The target is general transcription factor IIE subunit 1: MADPDVLTEVPAALKRLAKYVIRGFYGIEHALALDILIRNPCVKEEDMLELLKFDRKQLRSVLNNLKGDKFIKCRMRVETAADGKTTRHNYYFINYRTLVNVVKYKLDHMRRRIETDERDSTNRASFKCPVCSSTFTDLEANQLFDPMTGTFRCTFCQTEVEEDESAMPKKDARTLLARFNEQIEPIYELLRETEDVNLAYEILEPEPTEIPSLKQSSQIT

The starting binder: MKTELEKLYEKAKELAKENGLDYEKFTAGSGSYTLVFDVLEEYDKNEDVFDFITDQLIEFAQEQQ

Modelled complex:
Amino acid sequence: MADPDVLTEVPAALKRLAKYVIRGFYGIEHALALDILIRNPCVKEEDMLELLKFDRKQLRSVLNNLKGDKFIKCRMRVETAADGKTTRHNYYFINYRTLVNVVKYKLDHMRRRIETDERDSTNRASFKCPVCSSTFTDLEANQLFDPMTGTFRCTFCQTEVEEDESAMPKKDARTLLARFNEQIEPIYELLRETEDVNLAYEILEPEPTEIPSLKQSSQIT
Amino acid sequence: MKTELEKLYEKAKELAKENGLDYEKFTAGSGSYTLVFDVLEEYDKNEDVFDFITDQLIEFAQEQQ
Repeated sequence: MADPDVLTEVPAALKRLAKYVIRGFYGIEHALALDILIRNPCVKEEDMLELLKFDRKQLRSVLNNLKGDKFIKCRMRVETAADGKTTRHNYYFINYRTLVNVVKYKLDHMRRRIETDERDSTNRASFKCPVCSSTFTDLEANQLFDPMTGTFRCTFCQTEVEEDESAMPKKDARTLLARFNEQIEPIYELLRETEDVNLAYEILEPEPTEIPSLKQSSQIT
Repeated sequence: MKTELEKLYEKAKELAKENGLDYEKFTAGSGSYTLVFDVLEEYDKNEDVFDFITDQLIEFAQEQQ
């Protein structure tokens, strides 16, 4: 059995996985920032500002969110000018080593939230007293039955309880986990395809990228 | 007065409509599981269109100066 070679280019499946996740779980501003980093392996904050024209606060919020979620890394680099003065720059790049695990974590977290929401919807109040505004679940309402009148009565004011309009049937909630599992199948296929890839150091810690569009603009003058 | 982000989202809505995508299904909504599922499904069916719109949004952002 031949061992897999160490990859010197980012596989298309990893790039597609990153695009899928950013489009599904984040905003357009995150997707644009990530697209810049997919195309340019290592980009300083100031170049991202020039390319995206975001408010500086907004760009930092996007980058901190992605860094906090482990999608990107930040490295400070010191650059020395010809006159001996130094400038410090923050460079950002995609965290391809952990990308698969980050995606698995986010999908598991969303699945658990869906399961929790389905459980909570079965425990929601289904009935409400129109006088005192007390609420009751279906289980509690069964215990409120008055056989003498054939009606369900509030334990506090004895008024017949009414169906709570806010507790509408949860058809979509009932099937939501099945829809989730079906719709994320393309992501699971990409995860399976990429979980054992072996990436070269140059991909994991890339050197700064010169961005041609910014260099071309300065040459026109 | 509109922020640069608000202008970006308005342009994204325009581009989605021009390319036959429902804006709600084109972008992730705030906290709706149904919208997330629809975005992923639309992306899988229309990857080239999403890439085209992404390029147009980057170009739009660069032109705003």

All structures and binding outcomes here are predicted from modeled complexes, not measured.

True or false: the binder variant L5A/Y43R holds the target less tightly than the starting design does.

Prediction: True, far less tightly. Originally, binder L5 in helix 1 rests against target E29 and Q58, and binder Y43 in helix 2 against target Y20 and R23. The variant has no reliable placement. Shrinking the leucine and putting a positive charge beside R23 could both contribute. The starting design remains the incumbent, the best so far.

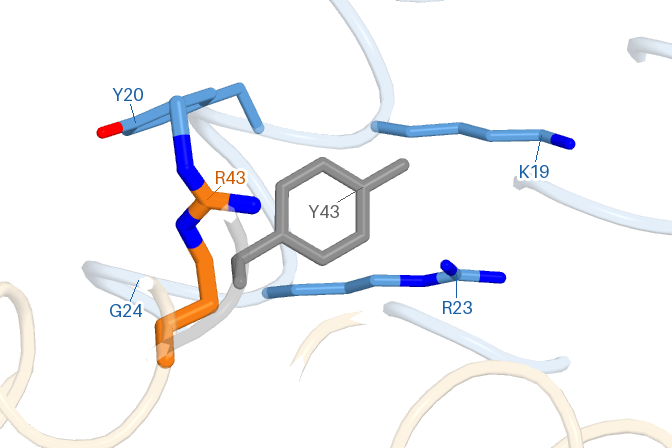
Y43R near target K19, Y20, R23 and G24, with the old side chain gray, the new one orange and target residues blue. The close-ups each come from a single predicted structure, whose polar contacts are dashed; the text counts only contacts that most of the models share.

Is E4Q likely to hurt the interaction?

Prediction: No, it should help greatly. In helix 1, binder E4 only grazes target K53. Glutamine lies against target K53 and F54 and hydrogen-bonds to the backbone of L52. Its amide can donate a hydrogen bond, which a charged glutamate cannot, and that plausibly helps. E4Q is carried forward.

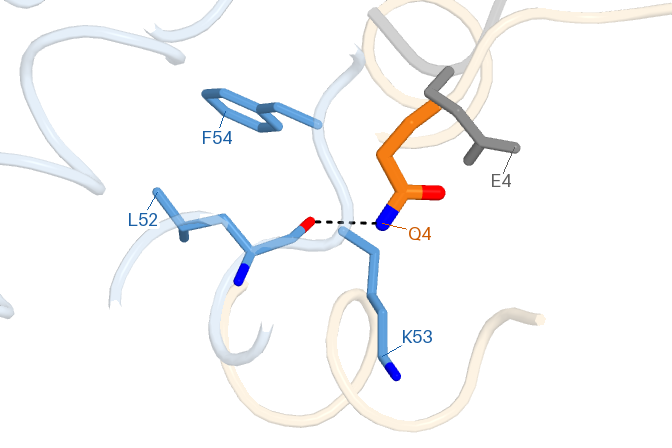
E4Q beside target L52, K53 and F54.

Would L8Q/E41Y be a gain or a loss for binding?

Prediction: Neither. Binder position 8 keeps target L32 but loses F54, which binder L5 picks up. Binder Y41 touches target Q183 without glutamate's hydrogen bond. Binder Q4 also loses its bond to target L52, so that bond is apparently not indispensable. The incumbent stays.

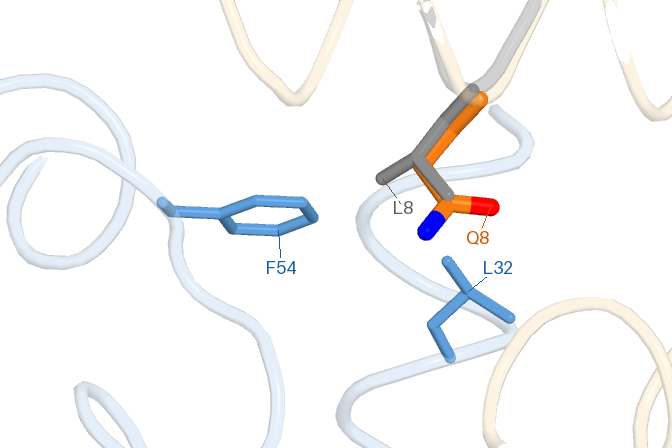
L8Q beside target L32 and F54.

True or false: L8D/L40R binds less tightly than the incumbent.

Prediction: True, by a wide margin. In the incumbent, binder L8 meets target L32 and F54, while binder L40 sits by target Y20 and I187. Burying charges against these largely nonpolar patches is probably costly, but the variant yields no trustworthy complex, and neither change can be singled out.

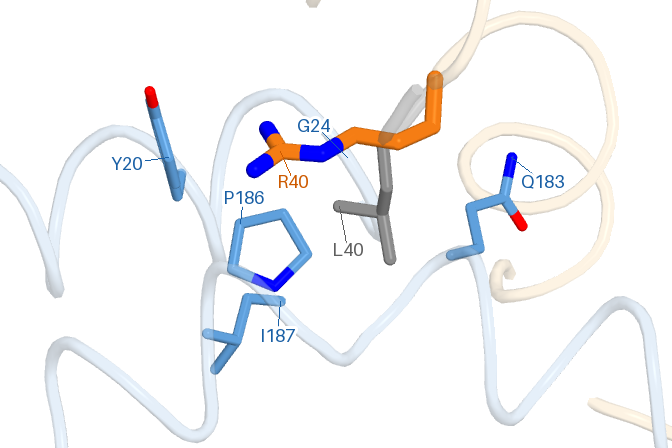
L40R among target Y20, G24, Q183, P186 and I187.

Could you tell me whether I58L is likely to hurt binding?

Prediction: No, binding probably stays the same. In helix 3, leucine keeps isoleucine's contacts with target L32 and D35 and also reaches I36. The similar hydrophobic side chains seem interchangeable here, and the incumbent stands.

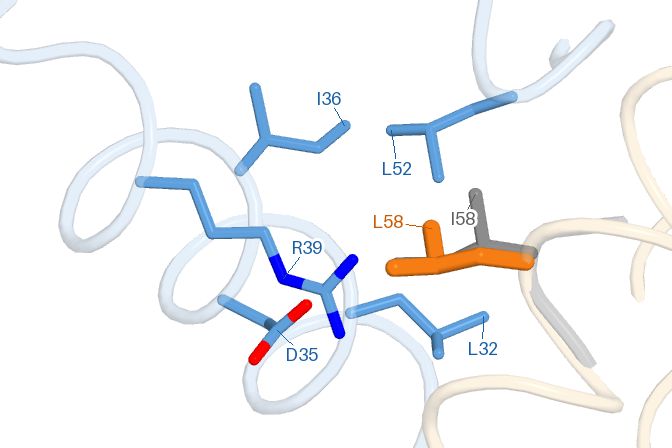
I58L near target L32, D35, I36, R39 and L52.

Is F37Q/L57Y a gain or a loss?

Prediction: A large loss, with no dependable binding arrangement. The incumbent's F37, in helix 2, nestles among target M110, I114, F180 and Q183, and its L57, in helix 3, touches target L32. Glutamine may be too polar for the first site, or tyrosine too bulky for the second.

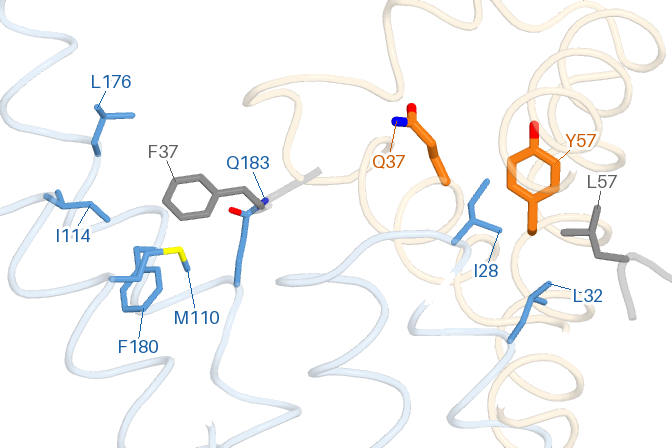
F37Q/L57Y laid onto the earlier design's pose, near target residues including L32, M110, I114 and F180.

True or false: Q4I/T54L weakens binding.

Prediction: True. Binder I4 still touches target K53 and F54, but its side chain cannot hydrogen-bond to L52. In helix 3, binder T54 gives up a hydrogen bond to target R23 and contact with D35, and the leucine leans on target R23, A31 and L32 instead. Other contacts around R23 rearrange too, so the cost cannot be pinned on one lost bond.

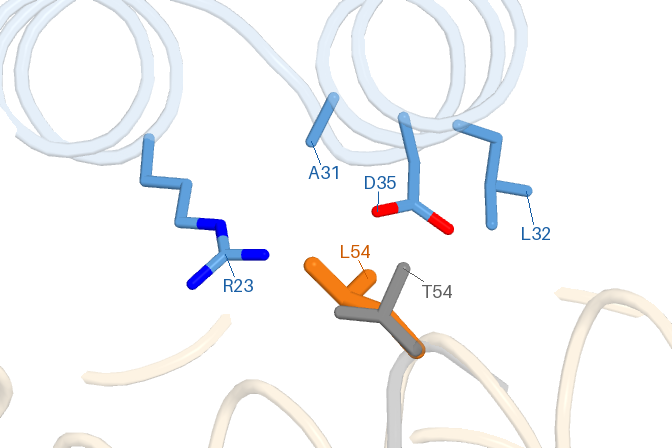
T54L near target R23, A31, L32 and D35.

Should we expect Q4R to hurt the interaction?

Prediction: Yes, it likely does. Arginine hydrogen-bonds to the target backbone at K53 instead of L52 and loses contact with F54. Glutamine's shorter, neutral side chain seems a better fit for this lysine-bearing stretch, so binder Q4 stays.

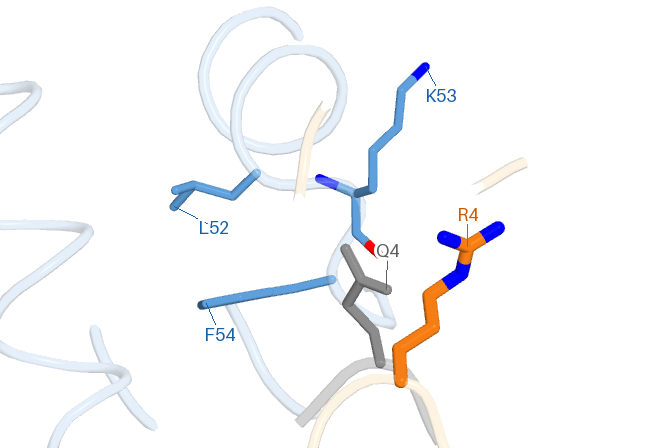
Q4R beside target L52, K53 and F54.

Would V36D/I58L be a gain or a loss for binding?

Prediction: A gain. In the binder's loop, V36 lies against target G24, F25 and M110. With aspartate there, the main chain hydrogen-bonds to the backbone of target G24, and binder L35 takes over valine's contacts. Binder Y33 leaves target M110 and R113, and binder G29 loses its backbone bond to target Y26. Meanwhile, position 58 moves from target L32 and D35 to I36.

Since I58L alone is neutral, the rearranged loop is the likelier cause, although V36D is not tested separately. Both changes join the incumbent.

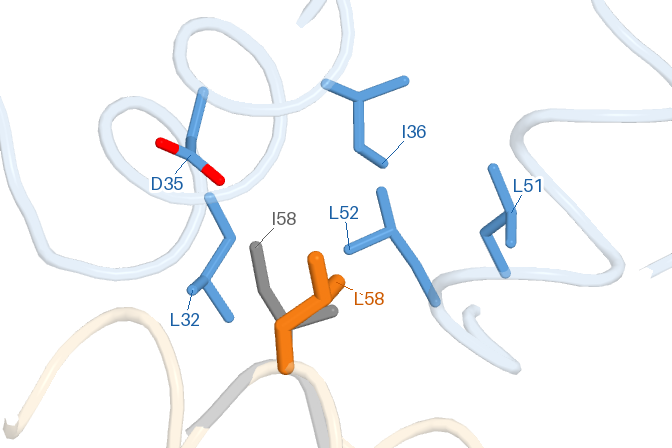
I58L near target L32, D35, I36, L51 and L52.

True or false: L40M/E41I binds less tightly than this incumbent.

Prediction: True. Methionine keeps leucine's contacts with target Y20 and I187 and adds G24 and Q183. Isoleucine touches Q183 but forfeits glutamate's hydrogen bond, and binder D36 loses its backbone bond to target G24. The extra contacts may come at the price of disturbing the loop.

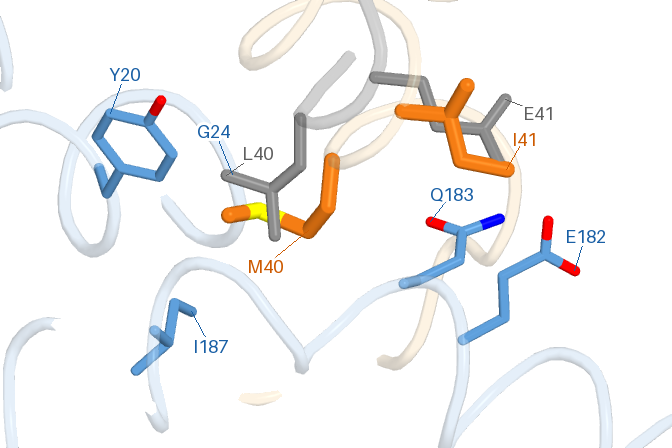
L40M/E41I near target Y20, G24, E182, Q183 and I187.

Could you say whether T54A is likely to hurt?

Prediction: No, the interaction probably stays the same. Alanine loses threonine's hydrogen bond to target R23 and only brushes R23, L32 and D35. That bond looks dispensable, perhaps because the backbone of binder F50 now bonds to R23. The incumbent keeps T54.

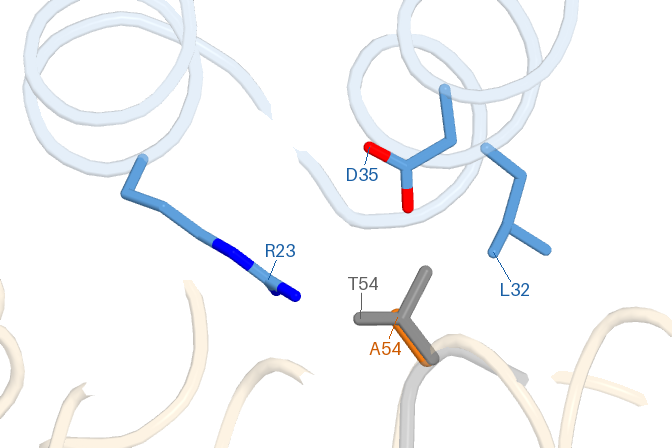
T54A beside target R23, L32 and D35.

Does Q4E/Q65N bring a gain or a loss?

Prediction: A loss. Glutamate surrenders glutamine's bond to target L52 and its contact with F54, and just skims K53. Binder position 65 has no lasting contact as either residue. Position 4 is the probable cause, since this reverses the helpful E4Q.

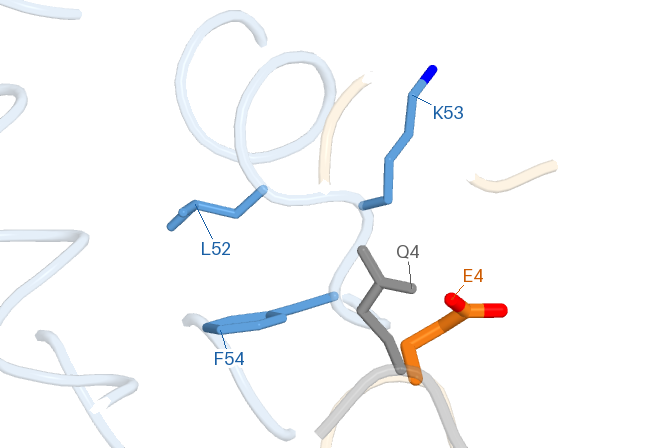
Q4E beside target L52, K53 and F54.

True or false: D36S/V49P loosens the binder's hold.

Prediction: True, severely. Binder S36 loses aspartate's backbone bond to target G24, hardly reaching G24 or F25, and the binder shifts on the target. Binder position 49 makes no steady target contact before or after, but it lies in helix 3, which proline could distort. Either change may be responsible.

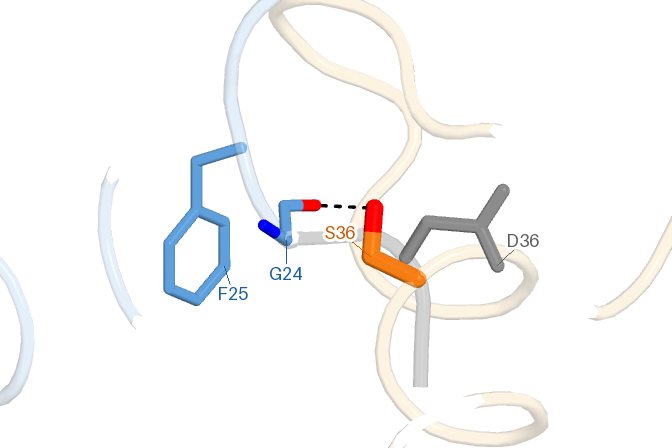
D36S beside target G24 and F25.

Is Y43L/A61L likely to harm the interaction?

Prediction: Yes, it likely is. Binder Y43 spans target K19, Y20 and R23, whereas leucine reaches only R23. Binder position 61 touches target L52 with either side chain. The hydrogen bonds from binder Q4 and D36 to the target backbone also disappear. Losing the broad ring or crowding L52 could explain the decline.

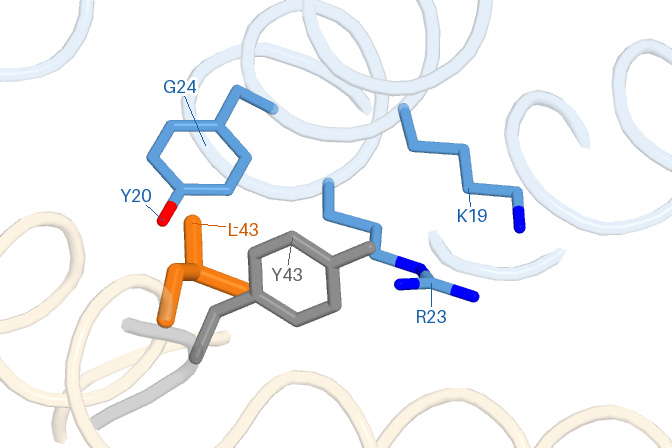
Y43L near target K19, Y20, R23 and G24.

Would D44K be a gain or a loss for binding?

Prediction: Neither. In helix 2, binder D44 touches and hydrogen-bonds to target Y20, while lysine rests on target P186 instead. Binder D38 and E41 also lose their polar links to target R179 and Q183. The contacts do not explain why this costs so little. The incumbent is unchanged.

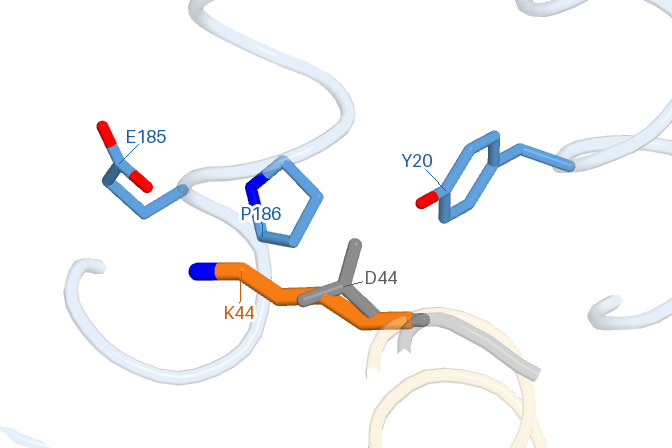
D44K near target Y20, E185 and P186.

The best design overall carries E4Q/V36D/I58L, has a confidently modeled interface, and is predicted to bind far better than the start: MKTQLEKLYEKAKELAKENGLDYEKFTAGSGSYTLDFDVLEEYDKNEDVFDFITDQLLEFAQEQQ

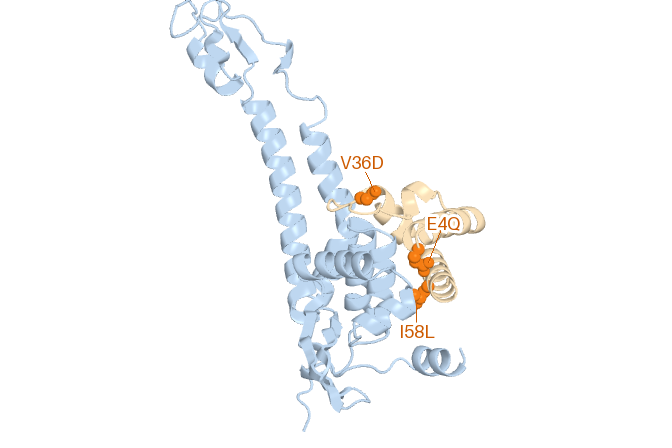
The final complex, with the target pale blue, the binder pale orange and side chains that differ from the start as orange spheres.

So what does this target want? The predictions favor hydrophobic side chains on two patches. Binder L8, L57 and leucine or isoleucine at 58 cover the area around target L32, I36 and F54. Binder F37 and L40 cover target M110, F180, I184, Y20 and I187, with an aromatic residue at binder position 43 spanning target K19, Y20 and R23. Most of this evidence comes from paired changes, so individual contributions remain uncertain.

They also favor engaging the target's backbone. Glutamine at binder position 4, reaching target L52, fares better than glutamate or arginine. The preferred loop has binder D36 bonding through its main chain to target G24 while binder L35 covers target F25 and M110. The side-chain hydrogen bonds at binder positions 41, 44 and 54 appear negotiable.

The predictions argue against charges in the hydrophobic patches, giving up the binder's rings at 37 and 43, and proline within helix 3.